# A nanobody against a halobacterial output domain

The starting design is a 125-residue nanobody modelled against a halobacterial output domain-containing protein from Halostagnicola.

Target: MVSPDDSAGSPSSHVVTVDGRQPSEAIISAIATLSGTDAASLPPLYDVIDPEALDSLYEHVRERNGGDSSAYQIVFPYEGYEVCVEFDGRIRLETS

Starting nanobody: QVQLVESGGGSVQAGGSLRLSCAASGTIDNIIIYGWFRQAPGKEREGVAALLPLLDRKYYADSVKGRFTVSLDNAKNTVYLQMNSLKPEDTALYYCAATRALAANMLSQSFFAYWGQGTQVTVSA

In silico complex, binder last:
Amino acid sequence: MVSPDDSAGSPSSHVVTVDGRQPSEAIISAIATLSGTDAASLPPLYDVIDPEALDSLYEHVRERNGGDSSAYQIVFPYEGYEVCVEFDGRIRLETS
Amino acid sequence: QVQLVESGGGSVQAGGSLRLSCAASGTIDNIIIYGWFRQAPGKEREGVAALLPLLDRKYYADSVKGRFTVSLDNAKNTVYLQMNSLKPEDTALYYCAATRALAANMLSQSFFAYWGQGTQVTVSA
Repeated sequence: MVSPDDSAGSPSSHVVTVDGRQPSEAIISAIATLSGTDAASLPPLYDVIDPEALDSLYEHVRERNGGDSSAYQIVFPYEGYEVCVEFDGRIRLETS
Repeated sequence: QVQLVESGGGSVQAGGSLRLSCAASGTIDNIIIYGWFRQAPGKEREGVAALLPLLDRKYYADSVKGRFTVSLDNAKNTVYLQMNSLKPEDTALYYCAATRALAANMLSQSFFAYWGQGTQVTVSA
């Protein structure tokens, strides 16, 4: 029997907020924490996405839209997660 | 929901020029990247040029740098590929493509969701 509410069967989805950081920084920090390792030990993010382009696009869209950018999201795989950057300030990480 | 229609292909002698056009319509407000791809007979389709309009950034395959230029006319929602100093090896079916995704390699076709029908470019020696 699978417990529907307990701590043992926790969801495979995690949500973090960017909180004034750049999305690339938030992604690395969150995955390092979930993986129990140092950020410096993770493979470079630029192997799967251009982090400067991601950060620049995020900033550009949020500034133009007054911080409301729900029409935009960027999805890519990284370190066993499907990473979804939602331009409303959230990053969703789902195990693949 | 996104339609891309290419035009401007044709035959030209080596050293000549052509300009391809790609009219975009539909739900295009949140397109992140427009791209041009080409496929020669018996070869895999390859990225030629890409444009990230919001950041005004352009990307080119090494084989076309300095000869091809990609651009966007926002008023007409039309992407252009200006092709100068054409060579016989540029002969291919050229496709316009678009995506709402961002990737490490802006010329990788696997990240493009919307495709035009293609327009033929033939460069004779």

Residues are numbered sequentially along each chain, not by an antibody scheme. All structures and effects come from computer predictions, and none is measured.

The binder sits against a helical face and neighbouring loops. In CDR3, L102 rests on target I49, A53, L54 and I74, while A104 makes a backbone hydrogen bond with target V48. In CDR2, L54 and L55 lie against target L57 and H60, and R57 forms a salt bridge with target E52. CDR1 meets the target around Y72.

Each step is compared with the baseline, the best design so far. Changes always name binder residues.

## The nonpolar patch and its edges

Step 1. Is there any binding penalty from I32L with L102W?

Result: Yes, a large predicted penalty. In the baseline, I32 touches target L57 and Y72, and L102 sits among nonpolar side chains. The variant cannot be placed reliably. Tryptophan may be too bulky, though I32L could contribute.

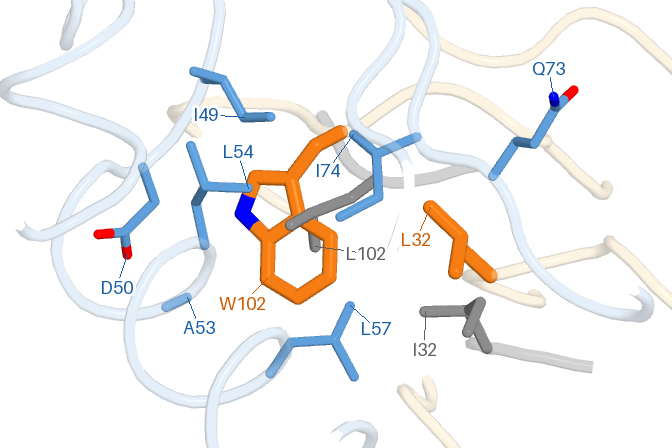
L102W and I32L near target I49, L54, L57 and I74, with old side chains gray, new ones orange and target residues blue. These views use one predicted model apiece and draw its polar contacts as dashes; the discussion ignores those that don't recur across predictions.

Step 2. Are L55K and L102R expected to enhance or reduce affinity?

Result: They are expected to reduce it sharply, and no dependable pose emerges. L55 normally lies along target S56, L57 and H60. Both changes put charge where leucine makes close contacts, which probably makes burial costly.

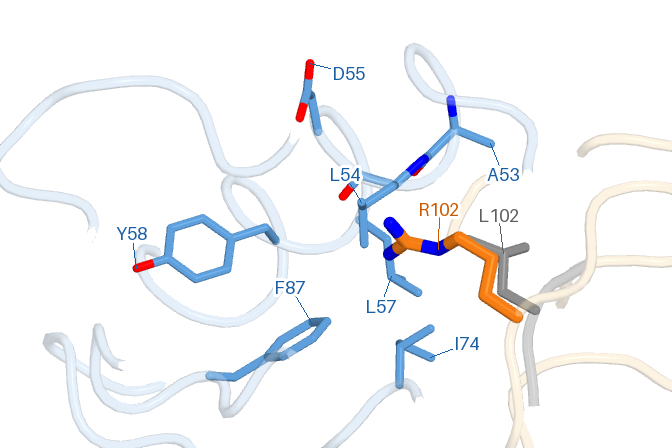
L102R near target L54, L57 and I74, with the variant laid onto the baseline's pose.

Step 3. Any binding benefit from L102M with A103Y?

Result: None; the pair is a predicted liability. Methionine keeps the leucine's partners, and tyrosine reaches target F76 and P77, whereas alanine only grazes target V48, I49 and D50. These contacts do not explain the loss.

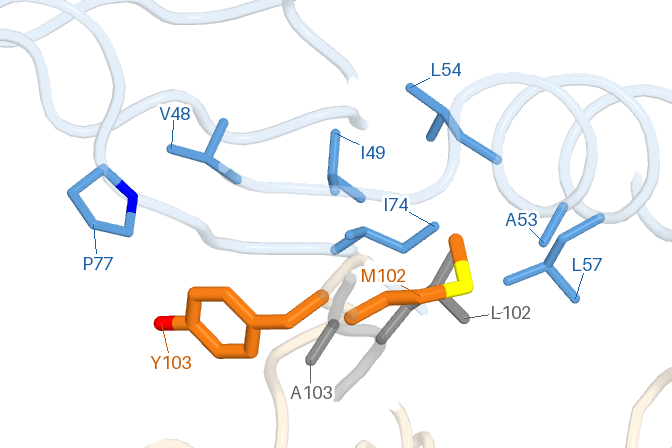
L102M and A103Y with target I49, L54, I74 and P77.

Step 4. Is the nanobody a worse binder after L55M and R57Y?

Result: Yes, it is predicted to bind far worse, and its position becomes uncertain. Tyrosine cannot reproduce the salt bridge to target E52, and flexible methionine may fit the helix less well than leucine.

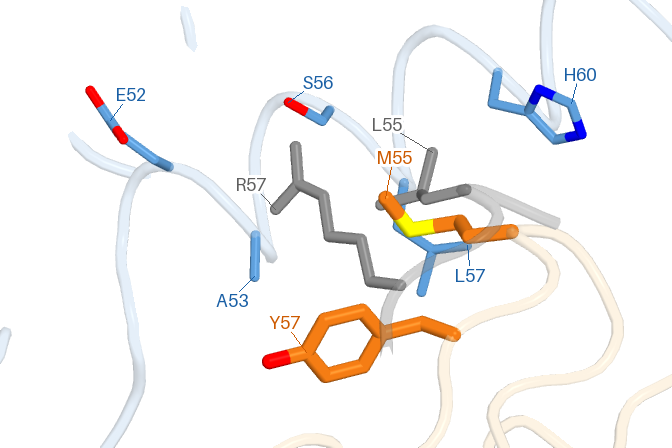
L55M and R57Y beside target E52, S56, L57 and H60.

Step 5. Could L54H with L102V give a tighter hold?

Result: No, the modelled hold is much looser, with no trustworthy pose. Polar histidine replaces a leucine touching target L57, H60 and Y72, while the shorter valine may fall short of target L54 and I74. Either could be responsible.

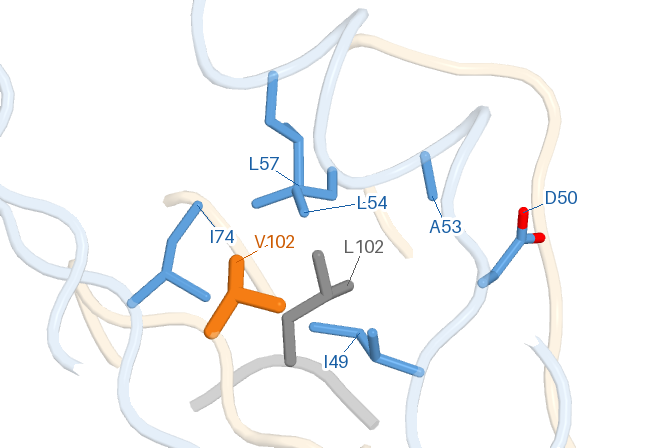
L102V facing target I49, A53, L54 and I74.

## CDR3 and the loops beside it

Step 6. Does the variant with R100N and A104P lose or gain affinity?

Result: Neither, to any clear degree, in the prediction. Position 100 brushes target Q73 with either side chain. Proline still touches target V48 and I49 but has no amide hydrogen, and the backbone bond to V48 disappears. So does the bond from binder N30 to target A71, suggesting that neither is essential. The baseline stays.

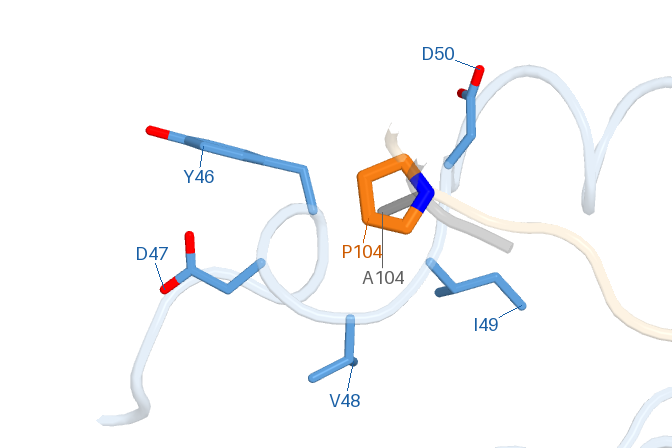
A104P next to target V48 and I49.

Step 7. Do R57I and A104L carry a binding penalty?

Result: Yes, a heavy predicted one, leaving no credible pose. Isoleucine removes the charge that pairs with target E52, and leucine may crowd target V48 and I49 where alanine fits.

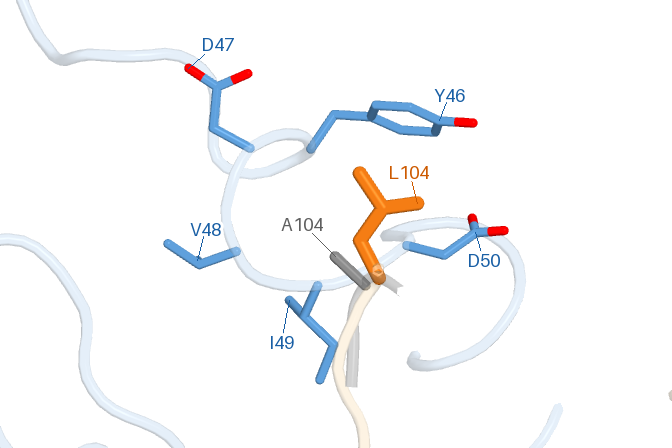
A104L against target V48, I49 and D50.

Step 8. Should I32Y with L102F raise or lower affinity?

Result: It is expected to fall steeply, and the binder's placement is unresolved. Aromatic rings replace compact side chains facing target L57 and Y72 (I32) and target I49 and I74 (L102), so crowding is a plausible cause.

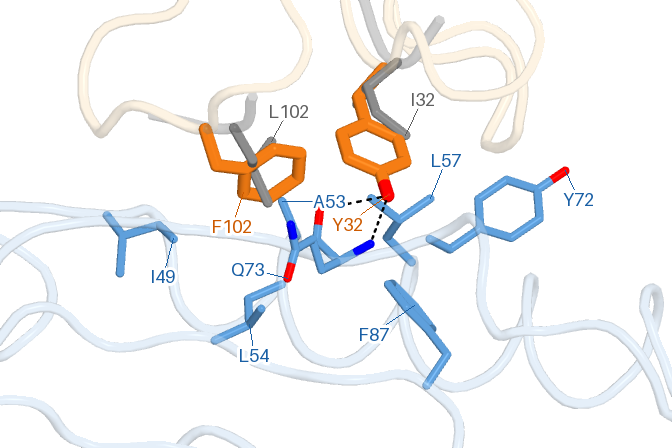
L102F and I32Y among target I49, L54, L57 and Y72.

Step 9. Does binding benefit from A103Y with M106I?

Result: No, it is predicted to suffer. Tyrosine hydrogen-bonds to the backbone of target V75 and touches F76 and P77, while position 106 loses its faint contact with target D50 and A53. A103Y also features in step 3, so it is a suspect despite its added contacts.

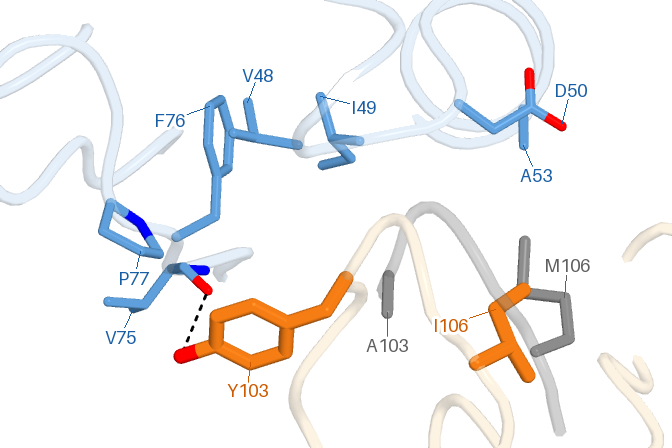
A103Y and M106I near target D50, V75, F76 and P77.

Step 10. Is the binder worse off after R57N and A103R?

Result: Yes, computed binding is far weaker, with no settled pose. Neutral asparagine gives up the salt bridge to target E52, and arginine puts bulk and charge near target V48 and I49.

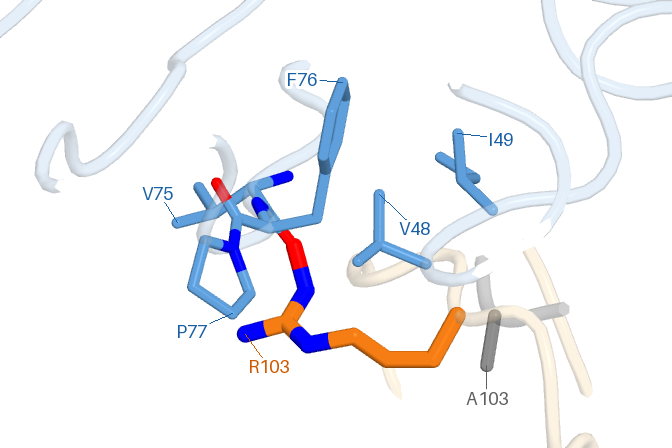
A103R near target V48, I49, V75 and F76.

## CDR1, CDR2 and the target's helical face

Step 11. Could N30Y with R57K tighten the grip?

Result: No, the predicted grip loosens and the pose is doubtful. Tyrosine may not reproduce N30's hydrogen bond to the backbone of target A71. Lysine keeps the charge that attracts target E52, but lacks arginine's reach and flat bonding group.

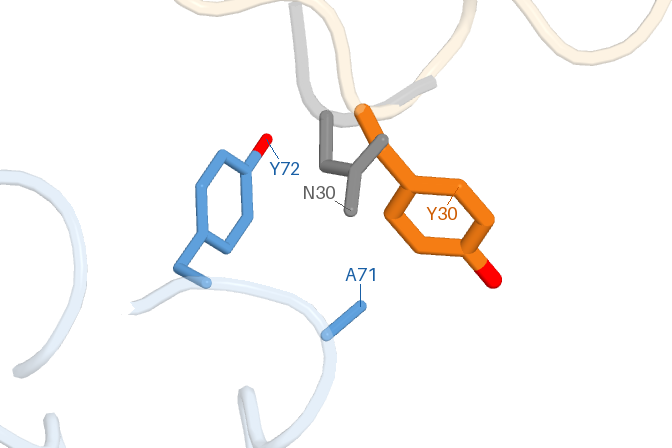
N30Y beside target A71 and Y72.

Step 12. Is affinity lost or gained with D29V and L102R?

Result: Much is predicted to be lost, and no convincing pose remains. D29 bonds to target Y72 through its backbone, which valine could also do. Arginine at the nonpolar patch, shared with step 2, is the likelier cause.

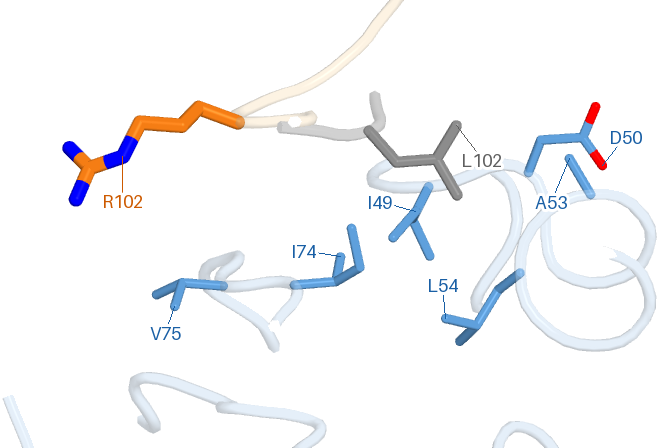
L102R near target I49, L54 and I74, with the variant laid onto the baseline's pose.

Step 13. Is there a binding penalty from L52I with K58P?

Result: None; the pair is a predicted bonus and joins the baseline. Neither original residue steadily touches the target. Isoleucine now meets target L57, while proline stays clear and may stiffen CDR2. Elsewhere, binder A103 gains a backbone hydrogen bond with target D50 and M106 settles against it, although N30 loses its bond to target A71.

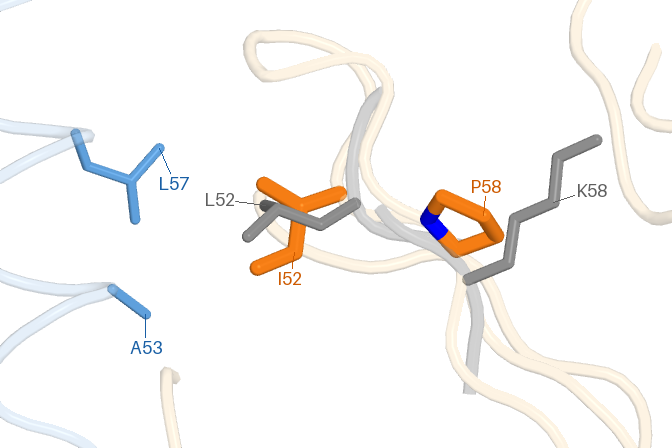
L52I and K58P with target A53 and L57.

Step 14. Are L54E and A103G expected to enhance or reduce affinity?

Result: They are expected to enhance it, and both carry forward. Glutamate keeps leucine's contact with target L57 and backbone bond to H60. It adds contact with target V61, hydrogen bonds to H60 and Y72, and a salt bridge with R64. Its carbon stem seems to suit the nonpolar surface, and its charged tip the polar rim. Glycine keeps the backbone bond with target D50, and binder I32 takes over contact with target L57 from I52 and L102. Neither change is tested alone.

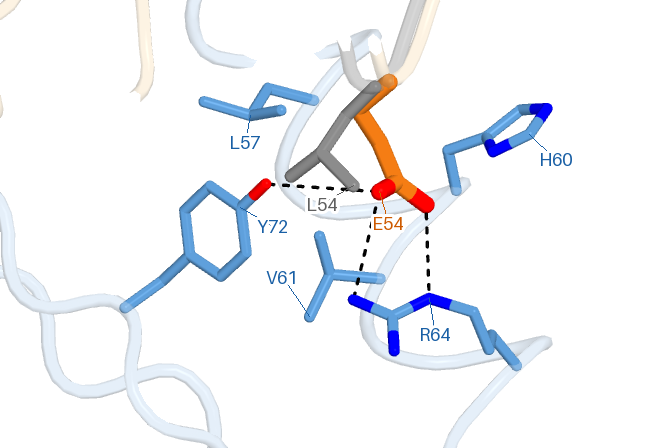
L54E among target L57, H60, V61, R64 and Y72.

## Around the target's Y72 loop and strand

Step 15. Any binding benefit from N30S with R100M?

Result: None; predicted binding weakens. Both positions only skim target A71, Y72 or Q73, before and after. Binder E54 loses its hydrogen bond to target Y72, so the effect may be indirect.

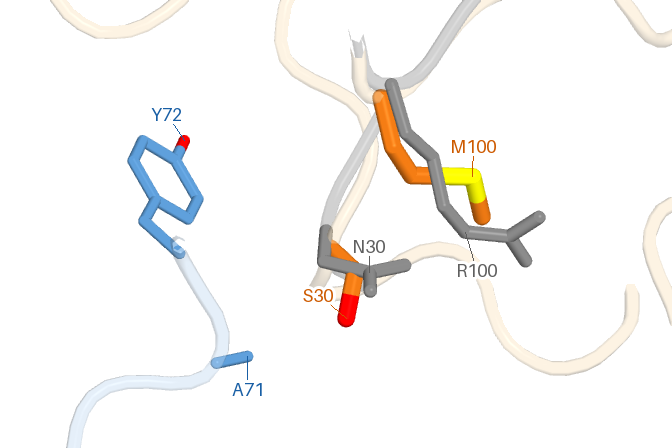
N30S and R100M near target A71 and Y72.

Step 16. Does the nanobody bind worse after N30D and L102F?

Result: Yes, far worse in the model. Aspartate moves closer to target A71 and Y72. Phenylalanine keeps leucine's partners, adds target L57 and makes backbone bonds with Q73 and V75, while binder R57 and Y59 engage target D50. However, binder E54 loses its contact with target V61 and hydrogen bonds to H60 and Y72. The larger ring may shift the binder into a poorer fit.

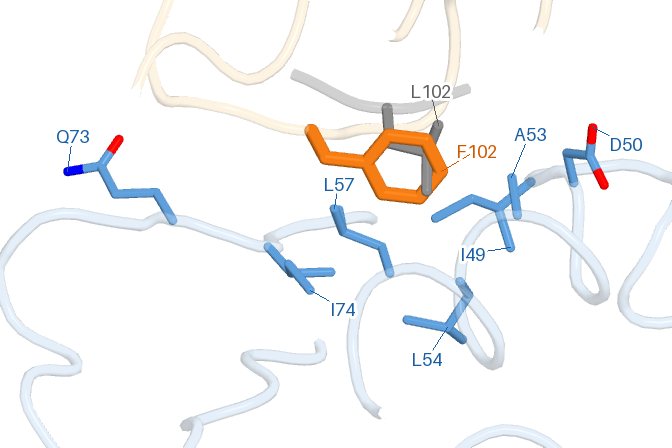
L102F among target I49, L54, L57, Q73 and I74.

Step 17. Could A101N with F111L give a tighter hold?

Result: Yes, the predicted hold is tighter, and the baseline takes both. Alanine has no steady target contact, but asparagine hydrogen-bonds to the backbone of target V75, plausibly satisfying an exposed strand edge. Binder N30 now rests on target Y72. Position 111 stays away from the target, so any contribution is probably indirect.

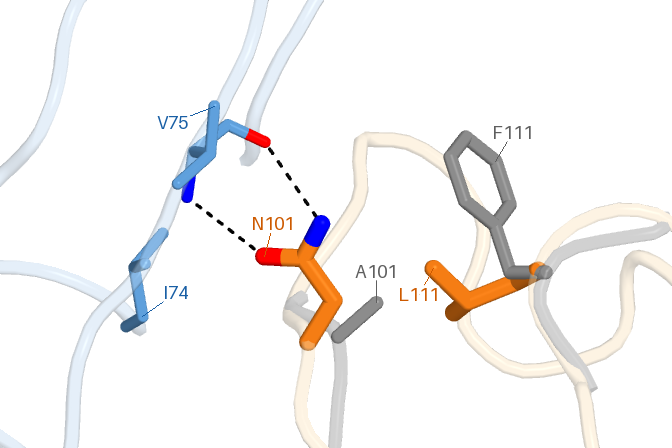
A101N and F111L with target I74 and V75.

Step 18. Do I31T and E54L lose or gain affinity?

Result: They bring a large predicted loss, with no reliable pose. I31 only brushes target Y72, whereas leucine cannot keep E54's salt bridge to target R64. That is the likelier cause, but earlier baselines tolerate leucine here, so I31T or the changed surroundings may matter too.

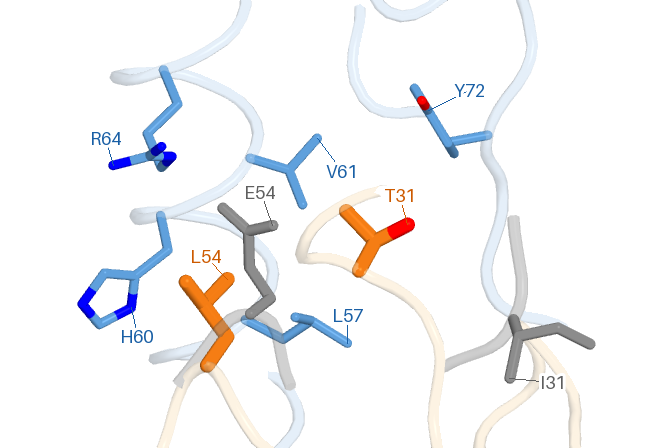
E54L and I31T near target L57, H60, R64 and Y72.

## The whole interface

The best design comes from step 17 and carries L52I, L54E, K58P, A101N, A103G and F111L. Its interface is confidently modelled, and it is predicted to bind far better than the start.

Final nanobody: QVQLVESGGGSVQAGGSLRLSCAASGTIDNIIIYGWFRQAPGKEREGVAALIPELDRPYYADSVKGRFTVSLDNAKNTVYLQMNSLKPEDTALYYCAATRNLGANMLSQSLFAYWGQGTQVTVSA

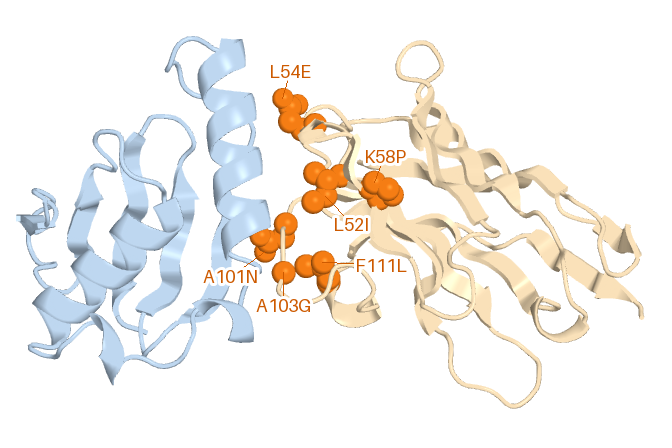
The final complex, with the target pale blue, the binder pale orange and side chains that differ from the start as orange spheres.

What does this target want? Since changes come in pairs, preferences at single positions are inferences. The predictions favor a core of medium-sized aliphatic residues: binder L102 on target I49, A53, L54 and I74, with I32 and L55 against target L57. Around it they favor complementary charges, with binder E54 opposite target R64 and binder R57 opposite target E52.

In CDR3, they favor asparagine at 101 for the backbone of target V75, glycine at 103 and methionine at 106 beside target D50, and a small residue at 104 against target V48 and I49. In CDR1, they favor keeping N30 beside target A71 and Y72.

They disfavor replacing binder L102 or R57, even conservatively, and putting aromatic rings or positive charge into the core or large side chains at 103. Extra contacts alone do not signal better predicted binding.